Minibinder mutations against the Stress responsive A/B Barrel Domain from Pandoraea

Target sequence: MNTTPLADAAHAAEPADSAEPTVAERLARRCAHMGDRAFTAREYGSAPIRHIVLLRFADGVPTEKRDQMIERFLRLKDDCRRDGRPYIRSIEYGRQESGEGNAYGFEHAFVVTFDSEGDRNYYTGEPIVRDATCFDPVHHAFKAAIGPMLAPNGVLVFDFFPGAQ

Starting binder sequence: DDDDEVAAFRKLRDLMRSIEELYAEIDDEEERNELADEYIERIRDIYAEELGDPEWGEVVADAMREALKDGDPDAARKILFPDI

Folding the sequences together gives this model.
Amino acid sequence: MNTTPLADAAHAAEPADSAEPTVAERLARRCAHMGDRAFTAREYGSAPIRHIVLLRFADGVPTEKRDQMIERFLRLKDDCRRDGRPYIRSIEYGRQESGEGNAYGFEHAFVVTFDSEGDRNYYTGEPIVRDATCFDPVHHAFKAAIGPMLAPNGVLVFDFFPGAQ
Amino acid sequence: DDDDEVAAFRKLRDLMRSIEELYAEIDDEEERNELADEYIERIRDIYAEELGDPEWGEVVADAMREALKDGDPDAARKILFPDI
């Protein structure tokens, strides 16, 4: 697997001995080649994909607001739709419970499961998918609602195909 | 009201796209920061006037200006629309 470490994805825009493109660069090229509609088609890349989100809220965000945003994130399973139908397979949530001291301050974990790469691409949208008819407006609104409440560097995102070698 | 919220967030997205275009087209740091600031002020105003949260509009605008100091519009986009 030709990957650049996620911590340096933005800084790895400069080429070095690792001439391999980042995942973001590879996906952007693929979207440009296929077009937004094909890249986000429900059948594109039909294989389960996990989208992990770790969150840390800014210190001043009240507990009630934190709980409201967590609940809103979980409701995306029902609220995010394509052609009137939910497309997210599942969203699993939990509080950080490792006692090892290596959570980097993240307090909440979400695992979003999609049935295909196309559904994941429709969900994530920008910057790769530019055509607004080809990404999820409900998820996009959720991003804007929660964004101001997150700590600096308070989001980590990691996608993987379960069982892939 | 939900339709109004979605419309406001679409305006925010359009303004962020305008900032991204400035960074793609203008190399001079001082010039693009000055022009980007006009869009950031409109983002602040949308929070105040359409989303009913003027104090948060100021926080967002300040965070976006800080993120753009390094010439990184992706950091500013993630303030408005974090990867989630």

All structures were predicted, and the changes in binding came from a computational model's assessment of them rather than from measurement.

Mutant 1. Phe81Gln, in the binder's C-terminal tail, was predicted to be harmless, with no clear gain. Phenylalanine had rested against the target's His140, Lys143 and Ala144. Glutamine kept the first two and hydrogen-bonded to the His140 backbone, which may have offset the lost aromatic surface. The parent sequence was retained.

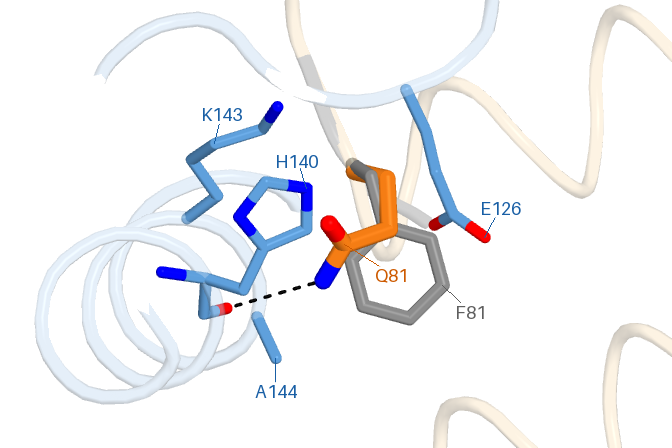
Phe81Gln near target Glu126, His140, Lys143 and Ala144, with the old side chain gray, the new one orange and target residues blue. In every panel, a dashed line is a polar contact in that particular model; the text follows the consensus of the predictions, so the two can differ.

Mutant 2. Arg13His in helix 1 and Phe81Pro in the tail were together expected to hurt badly. Both original residues had touched target His140, but the mutant could not be placed reliably, so its contacts were unknown. Proline may have distorted the tail, though the two effects could not be separated.

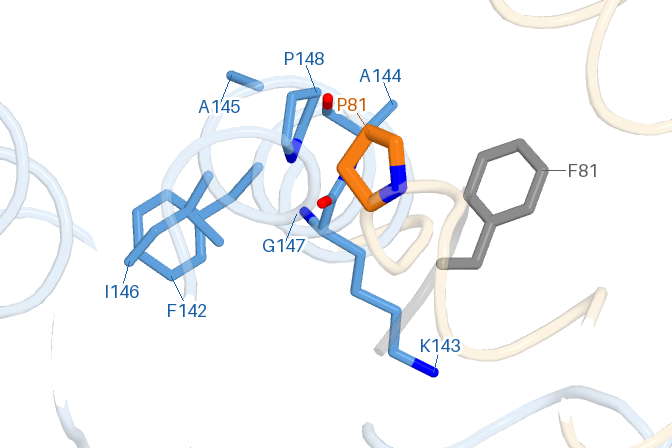
Phe81Pro laid onto the earlier design's pose, beside target residues Phe142 to Pro148.

Mutant 3. With Phe9Leu in helix 1 and Ile84Gly at the C-terminus, the modelled interaction became much weaker, and no dependable binding position emerged. Phe9 had covered the target's Ala141, Ala144 and Ala145, while Ile84 had nestled among its Val53, Leu55, Phe73, Phe142, Ile146 and Val155. Glycine has no side chain to fill that hydrophobic pocket, a plausible but unisolated cause.

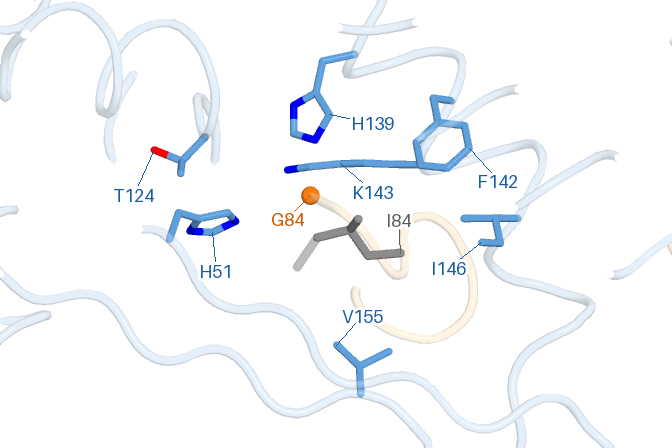
Ile84Gly laid onto the earlier design's pose, with target residues including His51, Phe142, Ile146 and Val155.

Mutant 4. Asp2Leu in helix 1 and Arg77Tyr in helix 4 were predicted to be helpful. Asp2 had made no lasting contact, whereas leucine reached the target's Asp79 and Val138. Tyrosine traded arginine's contact with target Pro127 for hydrogen bonds to Glu126 and His140, and binder Val6 settled against target Pro137 and Val138. Either the added nonpolar contact or the new hydrogen bonds could have been responsible. This mutant became the parent sequence.

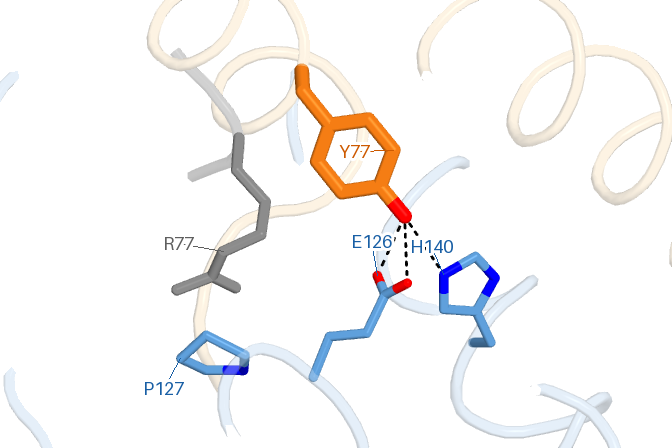
Arg77Tyr with target Glu126, Pro127 and His140.

Mutant 5. The tail mutations Asp83Met and Ile84Val weakened the modelled interaction. Methionine added target Glu126 to aspartate's contact with Pro127. Valine kept isoleucine's contacts with target His51, Val53 and Val155 and added Tyr123, Phe142 and Lys143. These gains did not explain the decline, and the pair was dropped.

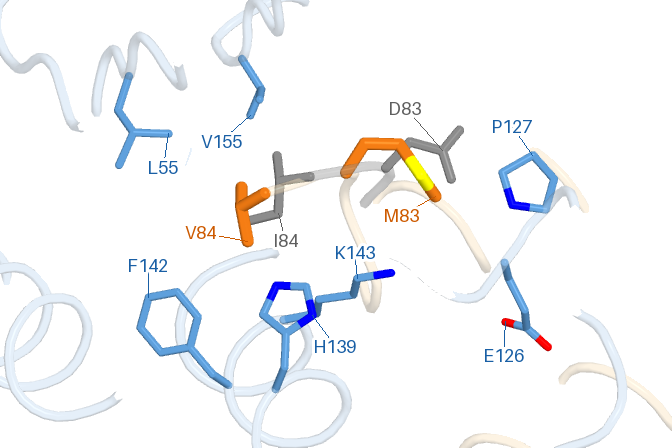
Ile84Val and Asp83Met with target residues including Glu126, Pro127, Phe142 and Val155.

Mutant 6. Leu80Val, in helix 4, was predicted to be harmful. Leucine had lain against target Ala144, with a hydrogen bond between their backbones, but valine only grazed it. Binder Trp56 and Val60 also lost touch with target Met149 and Pro148, respectively. The shorter, β-branched side chain probably supported this part of the interface less well.

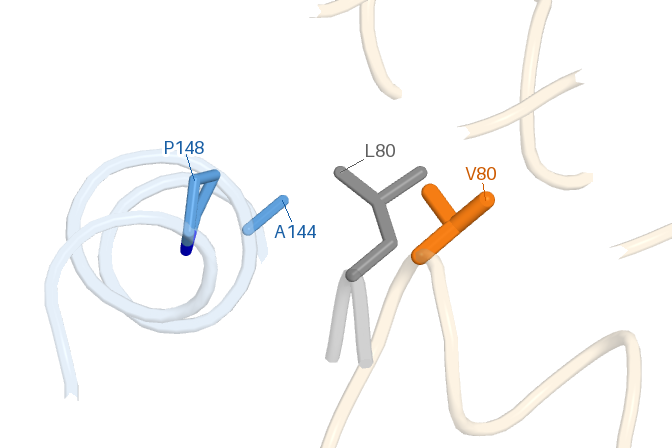
Leu80Val with target Ala144 and Pro148.

Mutant 7. Combining Phe9Leu in helix 1 with Tyr47His in helix 2 was expected to hurt. Leucine kept the target's Ala141 and Ala144 but lost Ala145, and histidine gave up tyrosine's marginal contact with Ala144. Both smaller side chains may have covered this alanine-rich surface less fully.

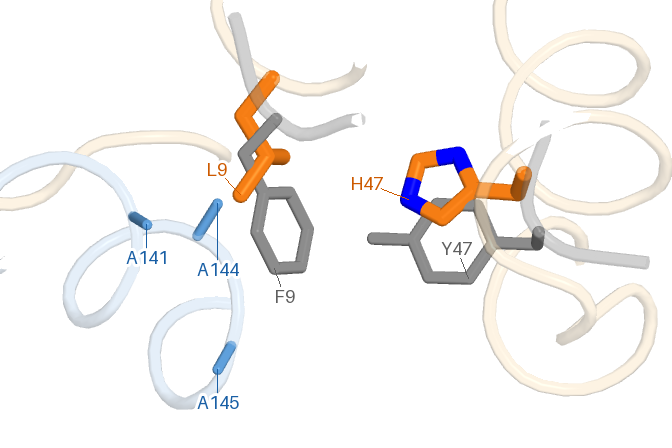
Phe9Leu and Tyr47His with target Ala141, Ala144 and Ala145.

Mutant 8. Glu5Ser and Arg13Gln, both in helix 1, made the modelled interaction far weaker and left the binder's placement uncertain. Glu5 had formed a salt bridge with target Arg72. Arg13 had formed another with target Glu126, hydrogen-bonded to the Arg130 backbone and touched Phe135 and His140. Neutral replacements could supply neither salt bridge, which likely contributed.

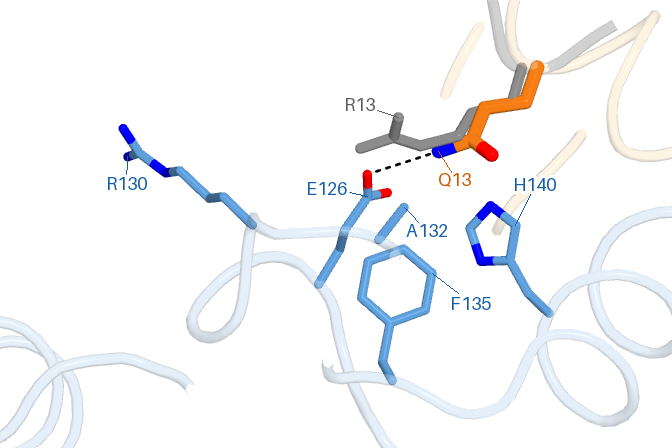
Arg13Gln with target Glu126, Arg130, Ala132, Phe135 and His140.

Mutant 9. On its own, Arg13Leu was predicted to be harmful. Leucine preserved the contacts with target Phe135 and His140 but lost the Glu126 salt bridge and the hydrogen bond to the Arg130 backbone. Binder Arg17 took over that hydrogen bond and Glu20 paired with target Arg130, yet this did not make up the loss. Arginine's charged tip therefore seemed to matter.

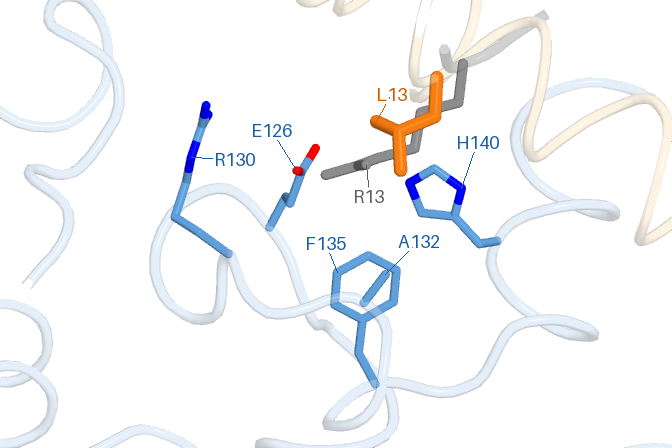
Arg13Leu with target Glu126, Arg130, Ala132, Phe135 and His140.

Mutant 10. Asp53Phe, in the loop before helix 3, strengthened the modelled interaction. A salt bridge with target Lys65 gave way to nonpolar contact with Ala145. Binder Phe9 also shifted from target Ala144 toward Phe135, Pro137 and His140, while Tyr77 lost its hydrogen bond to His140. The benefit may have come from the new ring or from this reseating of helix 1. The mutation joined the parent sequence.

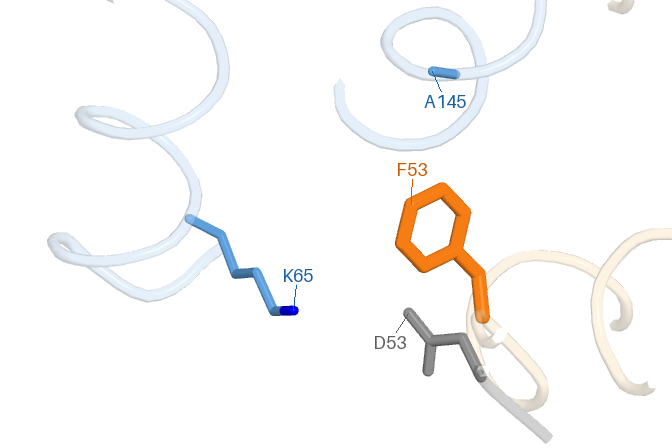
Asp53Phe with target Lys65 and Ala145.

Mutant 11. Tyr47Leu in helix 2, paired with Pro82Trp in the tail, was expected to hurt severely, and the complex could not be modelled with confidence. In the parent sequence, Tyr47 hydrogen-bonded to the target's Ala144 backbone and touched Pro148, while Pro82 fitted against its Lys143, Gly147 and Leu150. Leucine lacks the hydroxyl, and tryptophan may have been too bulky for proline's place.

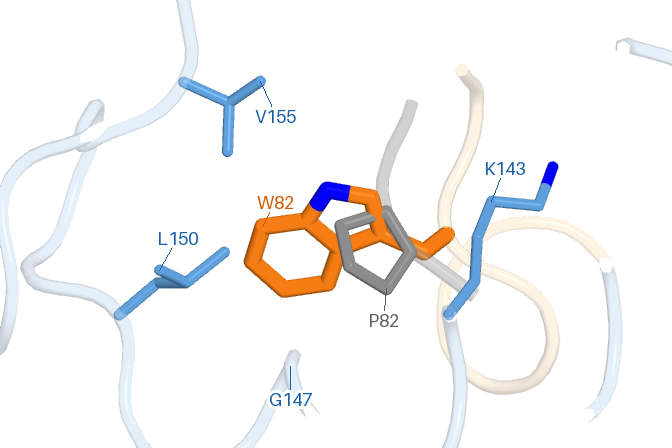
Pro82Trp with target Lys143, Gly147, Leu150 and Val155.

Mutant 12. Val60Tyr in helix 3 and Phe81Tyr in the tail were predicted to be very harmful. Tyr60 kept valine's contact with target Pro148 and added hydrogen bonds to the Gly147 and Pro148 backbones. Tyr81 added target His140 to phenylalanine's contacts with Lys143 and Ala144. However, binder Phe9 slid from target Phe135, Pro137 and His140 back toward Ala144 and Ala145, suggesting that the larger side chains had unsettled the overall fit.

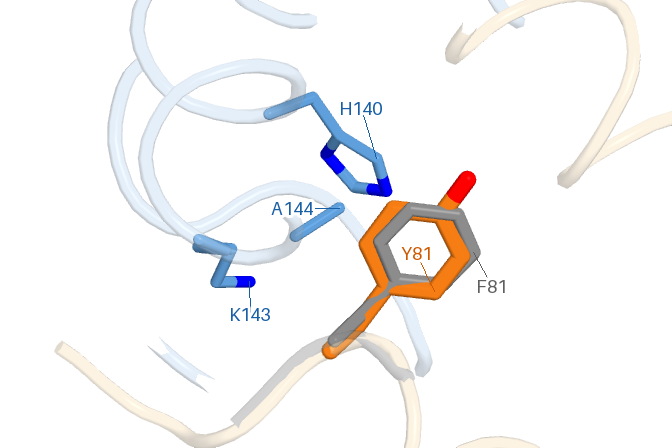
Phe81Tyr with target His140, Lys143 and Ala144.

Mutant 13. Asp74Tyr in helix 4 and Ile84Val at the C-terminus left the modelled interaction essentially unchanged. Tyrosine only brushed target Pro127, where aspartate had made no stable contact. Valine, like isoleucine, sat against the target's Phe73, Phe142 and Val155, and it also reached Val53, Lys143 and Ile146. The pocket apparently accepted valine in this setting, but neither mutation was kept.

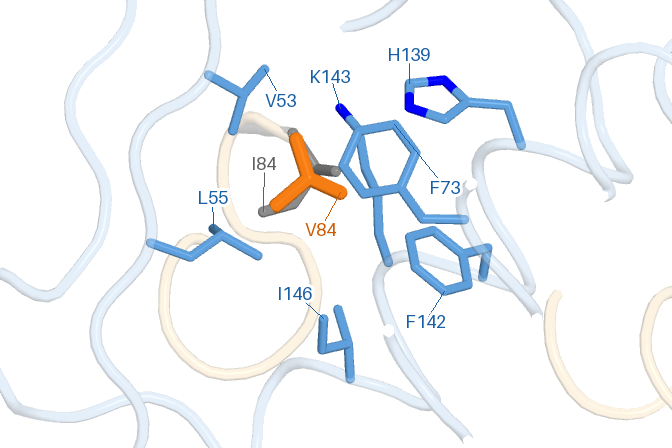
Ile84Val with target residues including Val53, Phe73, Phe142 and Ile146.

Mutant 14. Arg13Met, in helix 1, was expected to hurt. Methionine still touched target Glu126 but lost the salt bridge, the hydrogen bond to the Arg130 backbone and the contact with Phe135. As with leucine, a hydrophobic chain seemed unable to replace arginine's charge and hydrogen bonding.

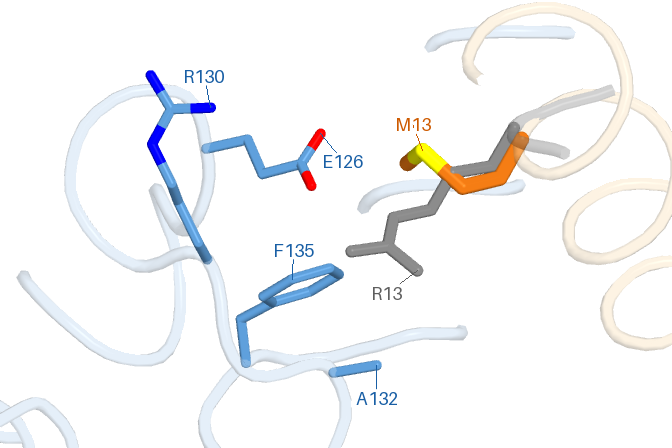
Arg13Met with target Glu126, Arg130, Ala132 and Phe135.

Mutant 15. The modelled interaction weakened sharply with Glu5Trp and Arg17Asn, both in helix 1. Tryptophan exchanged the salt bridge to target Arg72 for contact with Ala145. Asparagine lost arginine's salt bridge to target Glu126 and found no steady partner. Binder Phe9 again left target Phe135, Pro137 and His140, so the two charge pairs may have helped to position the helix.

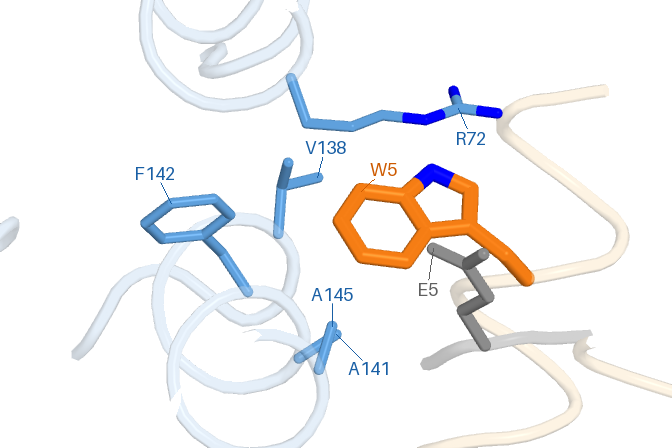
Glu5Trp with target Arg72, Val138, Ala141, Phe142 and Ala145.

Mutant 16. Val59Tyr in helix 3 and Asp83Val in the tail were predicted to be harmful. Tyrosine firmed up a glancing contact with target Pro148, and valine did the same with target Val157. The contacts offered no clear reason for the decline.

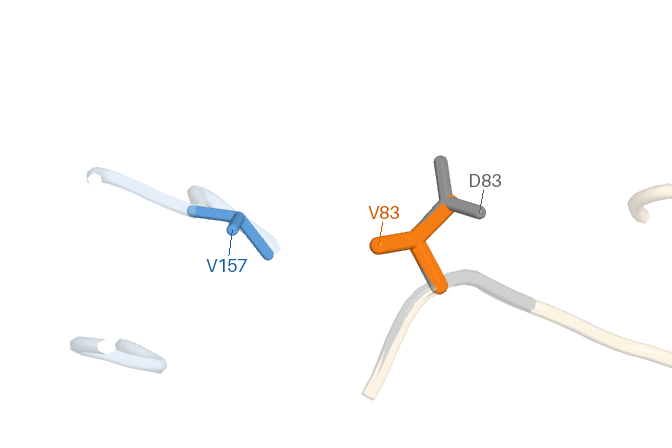
Asp83Val with target Val157.

Mutant 17. Arg17Trp in helix 1 and Val60Tyr in helix 3 gave a weaker modelled interaction. Tryptophan lay against target Arg130, removing a close approach of like charges but also the salt bridge to Glu126. Tyr60 stayed on target Pro148 and hydrogen-bonded to the Pro148 and Leu150 backbones, while binder Phe9, Tyr47 and Phe53 each lost a contact. The missing charge or crowding by tyrosine could have outweighed the new bonds.

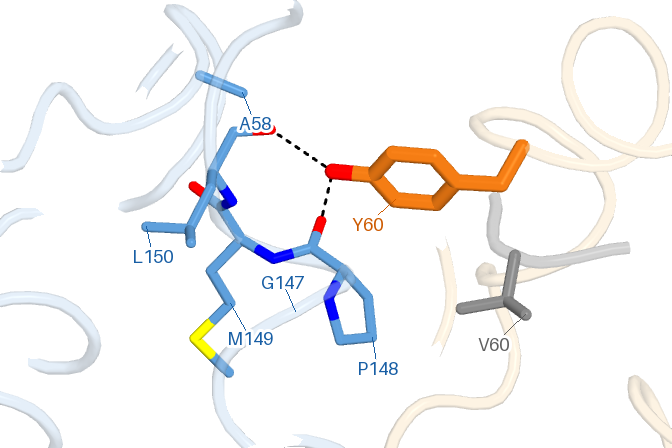
Val60Tyr with target Ala58, Gly147, Pro148, Met149 and Leu150.

Mutant 18. Arg10Tyr in helix 1 and Trp56Asp in helix 3 were expected to help. Tyrosine rested against target Pro137, which arginine had only skimmed. Aspartate gave up tryptophan's contacts with target Val61 and Met149, kept Pro148 and formed a salt bridge with Lys65, unpaired since Asp53Phe. Binder Phe53 lost its contact with target Ala145. Either the ring against proline or the restored charge pair could have produced the gain, and both mutations were kept.

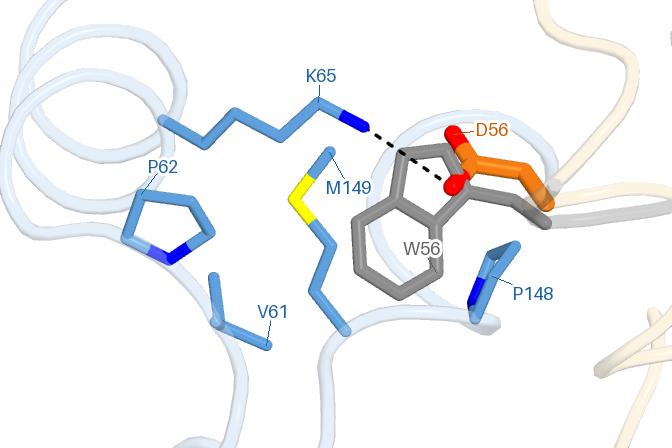
Trp56Asp with target Val61, Pro62, Lys65, Pro148 and Met149.

Mutant 18 was the best design overall, carrying Asp2Leu, Arg10Tyr, Asp53Phe, Trp56Asp and Arg77Tyr. Its interface was modelled with confidence, and its predicted binding was far better than that of the starting binder.

Final binder sequence: DLDDEVAAFYKLRDLMRSIEELYAEIDDEEERNELADEYIERIRDIYAEELGFPEDGEVVADAMREALKDGDPDAAYKILFPDI

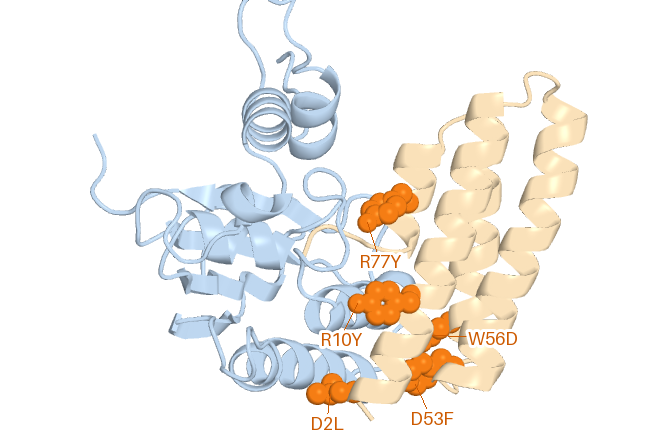
The whole final complex, with the target pale blue, the binder pale orange and side chains that differ from the start as orange spheres.

Overall, the predictions favored nonpolar coverage of the target's surface from Phe135 to Leu150, flanked by complementary charges. In helix 1, binder Val6, Phe9 and Tyr10 gathered around target Pro137, and Leu2 extended the contact to Asp79. Arginine at binder position 13, facing target Glu126, was the best-supported polar requirement. Paired mutations also suggested keeping Arg17 and Tyr77 near Glu126, and acidic residues at positions 5 and 56 opposite target Arg72 and Lys65.

Around target Ala144 and Pro148, the favored binder residues were Tyr47, Leu80 and compact valines at 59 and 60. Phenylalanine at 53 was preferred to aspartate, although it ended without a steady target contact. In the tail, the predictions favored Pro82 and a branched hydrophobic residue at 84 for the pocket lined by target Phe73, Phe142, Ile146 and Val155, while position 81 accepted phenylalanine or glutamine.

The predictions argued against neutralizing Arg13 or shortening Leu80. With less certainty, because these mutations came in pairs, they also disfavored removing the charges at 5 and 17, shrinking 9 or 47, enlarging 59, 60 or 82, and placing proline at 81, hydrophobic residues at 83 or glycine at 84.